# Side-chain replacements in a minibinder against a staphylococcal metallo-beta-lactamase domain

The target is a metallo-beta-lactamase domain-containing protein from Staphylococcus.

Target sequence: MTNQFKNKQSKLHDSLESITKNLYATPTSELPFDNRFLFKSFILKRETGNIVIYHSGHLGDSQQDIASLGGVSKVLMNHDHESIGGSNQVEAPYFIHENDVAALKHKISVQKQFSNRVMLDKDLEVIPAPGHTPGTTLFLWDDGHHRYLFTGDFICFEGKRWRTVILGSSDREKSIQSLEMVKELDFDVLVPWVTIKDEPLVYFVENEYEKREQIQNIIDRVREGENS

Starting minibinder sequence: MRALRRKYEAFIARADELDAMAARDPTEASRRLQTRIFWSMYEIYLSYDEVMGSDAPDVEEQAAALMREIDRVLAGLERAVRRFLRESG

Structure prediction before any mutation:
Amino acid sequence: MTNQFKNKQSKLHDSLESITKNLYATPTSELPFDNRFLFKSFILKRETGNIVIYHSGHLGDSQQDIASLGGVSKVLMNHDHESIGGSNQVEAPYFIHENDVAALKHKISVQKQFSNRVMLDKDLEVIPAPGHTPGTTLFLWDDGHHRYLFTGDFICFEGKRWRTVILGSSDREKSIQSLEMVKELDFDVLVPWVTIKDEPLVYFVENEYEKREQIQNIIDRVREGENS
Amino acid sequence: MRALRRKYEAFIARADELDAMAARDPTEASRRLQTRIFWSMYEIYLSYDEVMGSDAPDVEEQAAALMREIDRVLAGLERAVRRFLRESG
Repeated sequence: MTNQFKNKQSKLHDSLESITKNLYATPTSELPFDNRFLFKSFILKRETGNIVIYHSGHLGDSQQDIASLGGVSKVLMNHDHESIGGSNQVEAPYFIHENDVAALKHKISVQKQFSNRVMLDKDLEVIPAPGHTPGTTLFLWDDGHHRYLFTGDFICFEGKRWRTVILGSSDREKSIQSLEMVKELDFDVLVPWVTIKDEPLVYFVENEYEKREQIQNIIDRVREGENS
Repeated sequence: MRALRRKYEAFIARADELDAMAARDPTEASRRLQTRIFWSMYEIYLSYDEVMGSDAPDVEEQAAALMREIDRVLAGLERAVRRFLRESG
């Protein structure tokens, strides 16, 4: 299937894909160990100032296209493995949770740190959800039309199935605790860092029952010893 | 460091082949095996990236240890896929 829809702004924003009215994505990059999986950054277009969530391989290359959207004031990282995107950073302050700073080891220049759950602005909540990494942090954004949960590697989807990421370094019990908390969050769009090639970049949640069932299924699998 | 790079690249290539073998019948057992292969590739990559970017004085020792770990992980994956294929018919 060819991509016959680049909106009119594509010639002004050459590389950026419009996901919703207020949400844009950078070009995707393949994971270096598995080319079936793509990672990217998102630009949140906001009247209070645009921001980026996630670092990725083409973020710095998107600097001019981002400037055409009105620029960005900060980059919010979900966790330290986003350093897989390399040093191609956009010109803005980068933020990461304090518990993931040491793991970056100079790969990404970071200027600010999160620590506690906090409202960054009245539309954006910063929510620590440790497990995958000690500093894994979710972002809940309400743009007036959708409530987006940016989950990084903490929750991903493959087709209709949601999964988590439990590595040998991950904390399984904290992942379960964080998943229980996420079940109670009010969101209708799931926005992971990594998606499967040829699948959508975001997942529109059908209803509250689907959300709770998908998350409970992850919890049950993890309790039974599975890593996803 | 060239030796580690070659072993890592060979590991990824072979893991891709093993994943394709595991994918032939989309069962729960197939899915669990593919998940194991994916996570192994992810964890090995993280270690590889760390060693390749390290300026620690013991980096050659770290590289040698990682090469042994790659051999162990790959041997485990090979056995798991062989067993899966035999049991799947």

All structures and binding effects described here are computed predictions, not measurements.

## The target surface around L167 and H81

The first design makes the replacement E43K in the binder's second helix. E43 rests against target L167 and hydrogen bonds to the backbone of target G168. The prediction flags E43K as probably looser than the running best, which is the starting sequence. K43 finds no lasting contact, suggesting that a long, positive side chain suits this loop poorly.

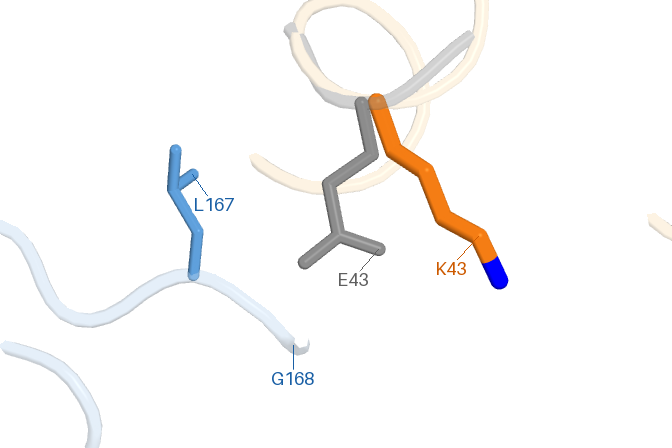
E43K beside target L167 and G168, with the old side chain in gray, the new one in orange and target residues in blue. In every panel, a dashed line is a polar contact in that particular model; only those that persist from model to model count as bonds in the text.

L46N puts a small polar amide where leucine lies against target H81. If it goes ahead, the running best is expected to be the better binder by far. The variant cannot be placed reliably on the target, so the loss of a nonpolar contact is only a plausible explanation.

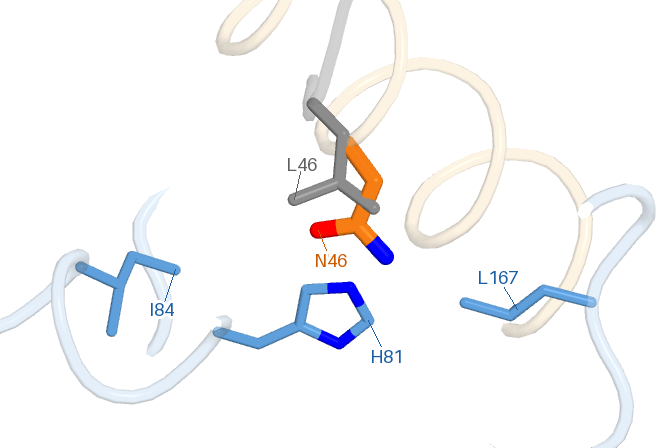
L46N with target H81, I84 and L167.

## The target loop from F33 to R36

I12S shrinks a first-helix residue that touches the ring of target F33. Compared with the running best, it is predicted to preserve affinity. Serine gives up the contact, while binder E50 gains a salt bridge to target K107. The I12 contact appears dispensable, but a tie does not displace the running best, so I12 stays.

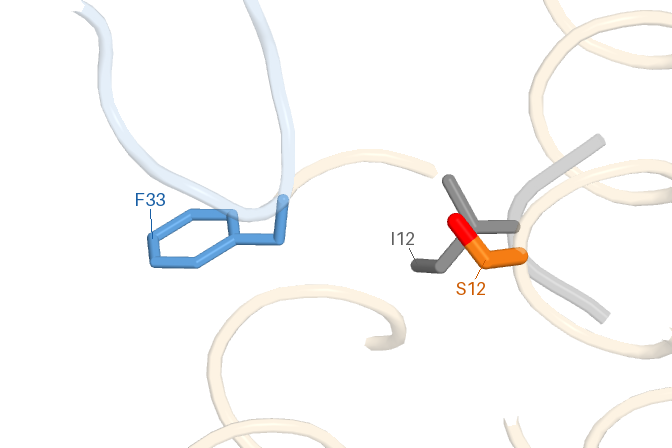
I12S next to target F33.

D19A removes the first helix's salt bridge to target R36. In terms of predicted binding, it is neither a gain nor a loss. Alanine has no stable partner, though binder R32 now meets target E226 and binder W39 meets target L167. Either the bridge is worth little or these contacts make up for it.

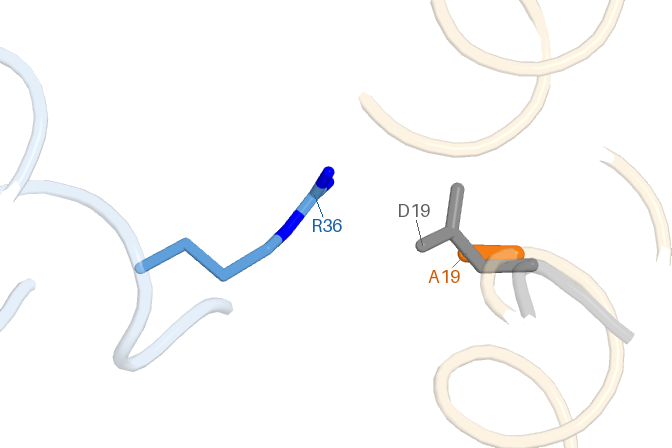
D19A next to target R36.

I12W+R31K enlarges the residue touching target F33 and changes an arginine that lies against the like-charged target R161. The thing to know about this pair is that it greatly weakens the modelled interaction. No dependable binding geometry emerges. Tryptophan may crowd a spot where serine is tolerated, but neither replacement is tested alone.

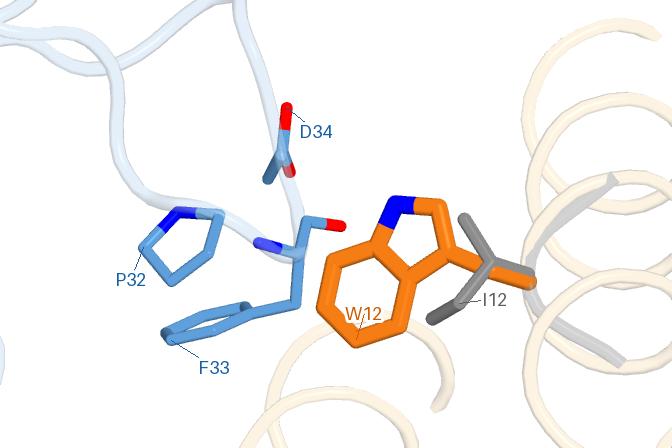
I12W near target P32, F33 and D34, with the variant laid onto the earlier design's pose.

## Along the second helix, from target L167 to K107

E43N puts a shorter, neutral side chain in place of the glutamate that contacts target L167 and G168. Swap it in and the binder is predicted to bind much like the running best. N43 keeps L167 but loses the G168 hydrogen bond, and the binder shifts. Among other changes, its F38 trades target L31 and F33 for R36, and its W39 gains target F37 and C156. The hydrogen bond thus seems replaceable, which points to charge as lysine's likelier problem here.

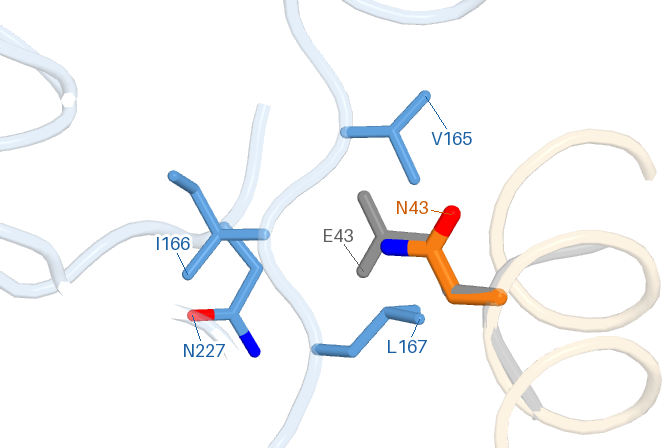
E43N with target V165, I166, L167 and N227, with the old binder laid onto the new pose.

E50D shortens by one carbon the acid that forms a salt bridge with target K105. The prediction marks it as probably tighter than the running best. D50 bridges both target K105 and K107, and farther away binder E28 and R32 gain salt bridges to target R161 and E226, respectively. The shorter side chain may hold its charge in better reach of both lysines. E50D is carried forward.

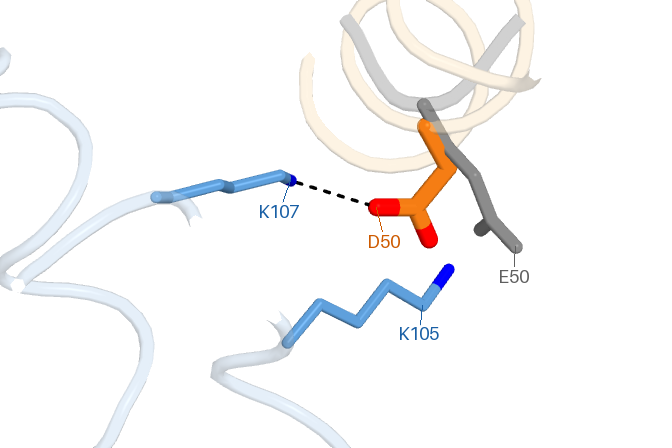
E50D with target K105 and K107.

L46R introduces a long, charged side chain where leucine now touches target H81 and I84. With this replacement, the running best is predicted to remain much the better binder. R46 only grazes H81, and hydrogen bonds are lost from binder Y42 to target D153 and from binder W39 to the backbone of target N227. Arginine seems to fit this patch badly enough to disturb its neighbours.

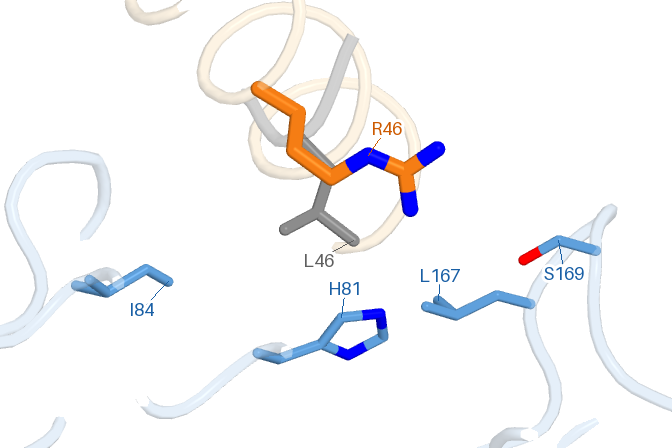
L46R among target H81, I84, L167 and S169.

E28Q+D49L neutralizes two binder acids, which form salt bridges with target R161 and K107, respectively. Relative to the running best, the pair is predicted to reduce affinity. Q28 has no persistent contact and L49 hardly reaches K107. Lost charge pairing is the likely cost, though each replacement's share is unknown.

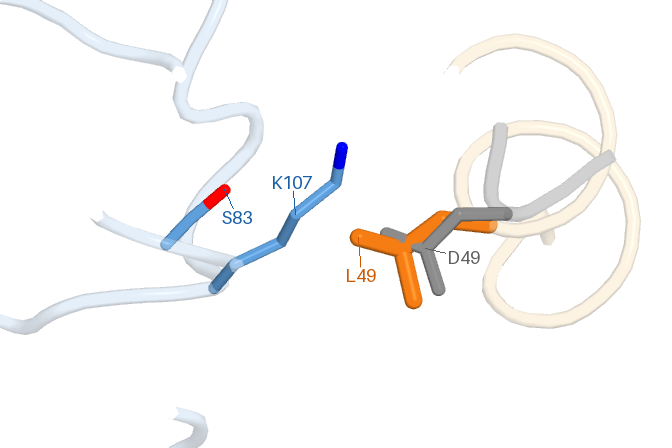
D49L with target S83 and K107.

## Target D34, R36 and the H81 patch

D19N+M41K changes the aspartate paired with target R36 and a methionine lying against target F33. In computed binding, this is a large improvement over the running best. N19 only brushes R36, while K41 keeps F33 and forms a salt bridge with target D34, despite the positive R36 nearby. Binder R32 and W39 also settle against target E226 and L167, respectively.

Lysine can offer a ring its hydrocarbon stem, much as methionine does, while offering an acid its charged tip. That is a plausible source of the gain, but no design isolates it from D19N. Both replacements are carried forward.

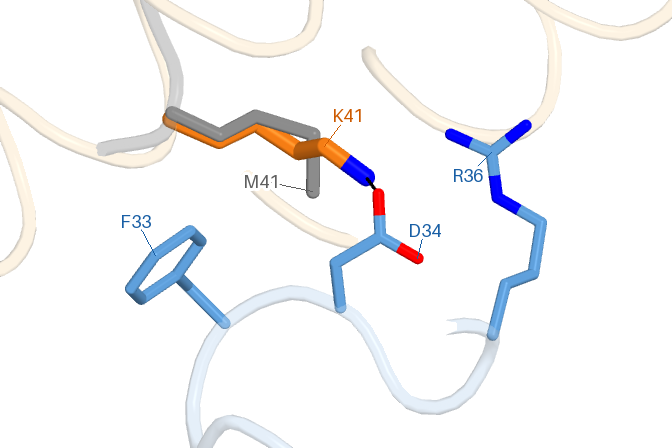
M41K with target F33, D34 and R36.

Q34I+L46Y alters a binder glutamine at the edge of target R36 and the leucine against target H81 and I84. The main point is that the pair sharply weakens the predicted interaction. I34 remains marginal, while Y46 keeps both contacts and adds a hydrogen bond to the H81 backbone. These contacts do not explain the loss, though tyrosine may be too bulky here.

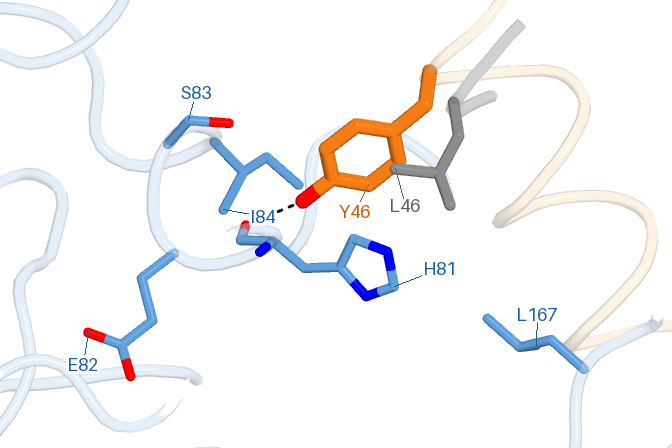
L46Y with target H81, E82, S83, I84 and L167.

N19D+K41R restores the acid near target R36 and exchanges the lysine that contacts target F33 and D34. Swap in both and the result is a weaker predicted binder than the running best. D19 regains its salt bridge, and R41 keeps lysine's contacts while hydrogen bonding to the F33 backbone. Again the contacts do not account for the outcome, and either replacement could be responsible.

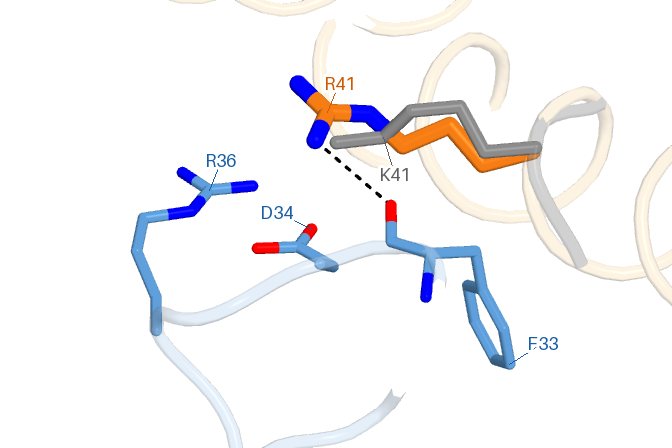
K41R with target F33, D34 and R36.

## The target's I166 loop and C-terminal tail

W39N puts a small amide in place of a large ring that leans on target L167. The prediction flags it as probably tighter than the running best. N39 still touches L167 and adds a hydrogen bond to the backbone of target I166. Binder T35 comes against target N227, while binder E28 loses its bridge to target R161. A compact polar group probably suits this loop backbone better than tryptophan does. W39N is carried forward.

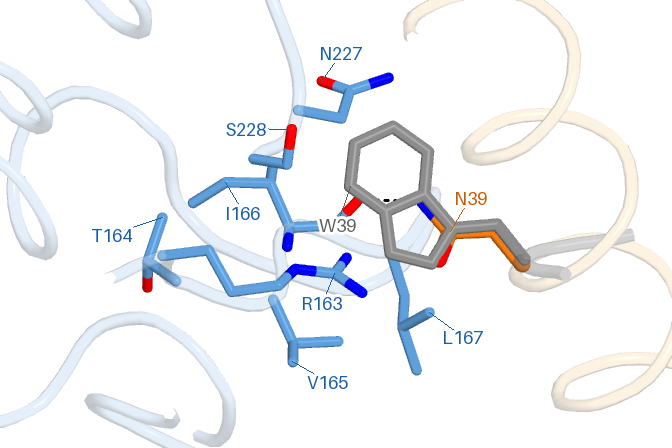
W39N with target R163 through L167, N227 and S228.

R31H changes an arginine in mixed surroundings. It forms a salt bridge with target E226 and a hydrogen bond with target S228, but lies against the target's positive R161 and near R221. If R31H goes ahead, the running best is expected to be matched. H31 makes only glancing contact with R161, so lost attraction and relieved repulsion may cancel. R31 stays.

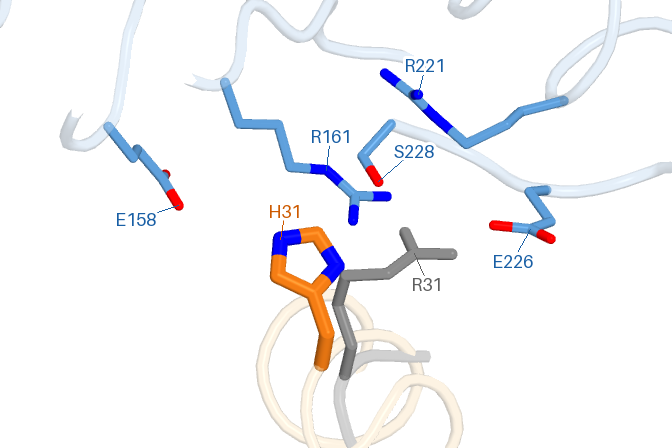
R31H among target E158, R161, R221, E226 and S228.

R31P+E43R changes that same arginine along with the glutamate contacting target L167 and G168. Compared with the running best, it is predicted to lower affinity. P31 holds no contact, R43 scarcely reaches G168, and binder T35 leaves target N227. Proline may distort the helix, and a positive charge at position 43 echoes E43K, but the two effects cannot be separated.

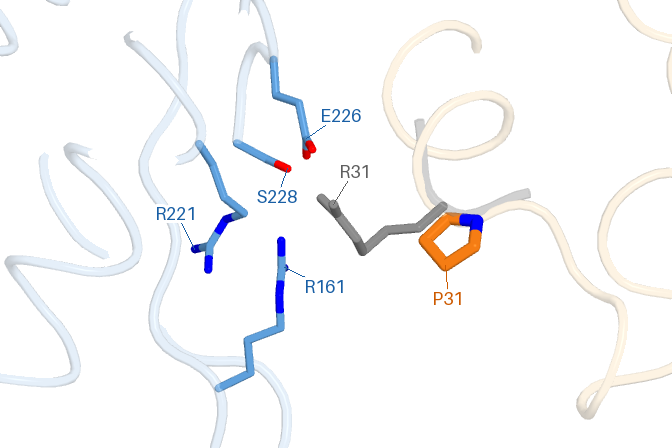
R31P with target R161, R221, E226 and S228.

## Aromatic side chains around target P32 and F33

Y8F removes the hydroxyl from a first-helix tyrosine that skims target P32 and F33. For predicted binding, it is neither a step forward nor a step back. F8 has no regular contact, consistent with a peripheral position, and is not kept.

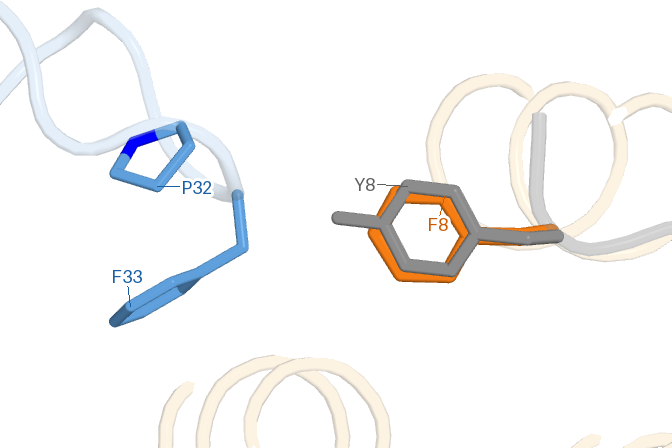
Y8F near target P32 and F33.

Y45F+D49S alters a ring lying against target P32, F33 and I84, and the acid paired with target K107. The thing to know is that the modelled interaction stays about as strong. F45 keeps the ring's contacts, while S49 makes little contact with K107. Neither the hydroxyl nor this bridge seems essential, perhaps because binder D50 also engages K107. The running best is unchanged.

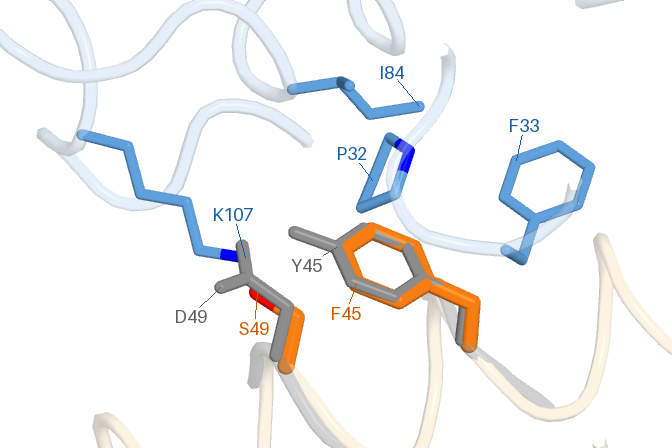
Y45F+D49S with target P32, F33, I84 and K107.

F38V shrinks a ring that spans target L31, F33, D34 and F37. Swap it in and the binder is expected to bind about like the running best. V38 retains only F37, and binder R31 no longer rests on target R161. The contacts do not explain why this costs so little. F38 stays.

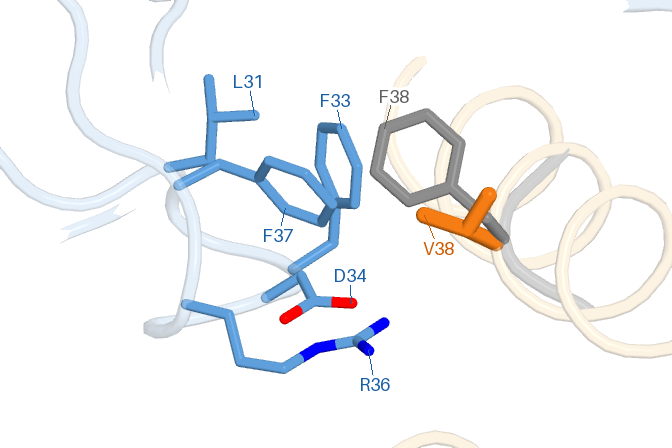
F38V with target L31, F33, D34, R36 and F37.

## The whole interface

The best design overall carries D19N+W39N+M41K+E50D and is predicted to bind far better than the start, with a confidently modelled interface.

Final sequence: MRALRRKYEAFIARADELNAMAARDPTEASRRLQTRIFNSKYEIYLSYDDVMGSDAPDVEEQAAALMREIDRVLAGLERAVRRFLRESG

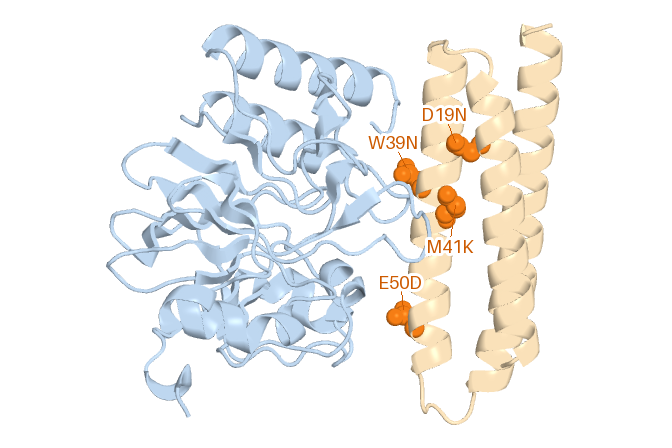
The final complex, with the target in pale blue, the binder in pale orange and side chains that differ from the start as orange spheres.

The predictions favor a binder whose second helix carries the interface. They prefer a short acid at position 50 for target K105 and K107, and a small amide at 39 for the backbone of target I166. They also favor lysine at 41, against target F33 and D34, in combination with asparagine at 19. Leucine is the preferred residue at 46, against target H81 and I84. Binder Y42 hydrogen bonds to target H81 and D153, but is never varied, so its importance is inferred from contacts alone.

There is latitude elsewhere on the binder: the predictions tolerate phenylalanine at 8, serine at 12, histidine at 31, valine at 38, asparagine at 43, and Y45F+D49S. They disfavor a positive charge at 43 and, strongly, asparagine or arginine at 46. Tyrosine at 46, tryptophan at 12, proline at 31 and arginine at 41 also call for caution, although each appears only alongside another replacement.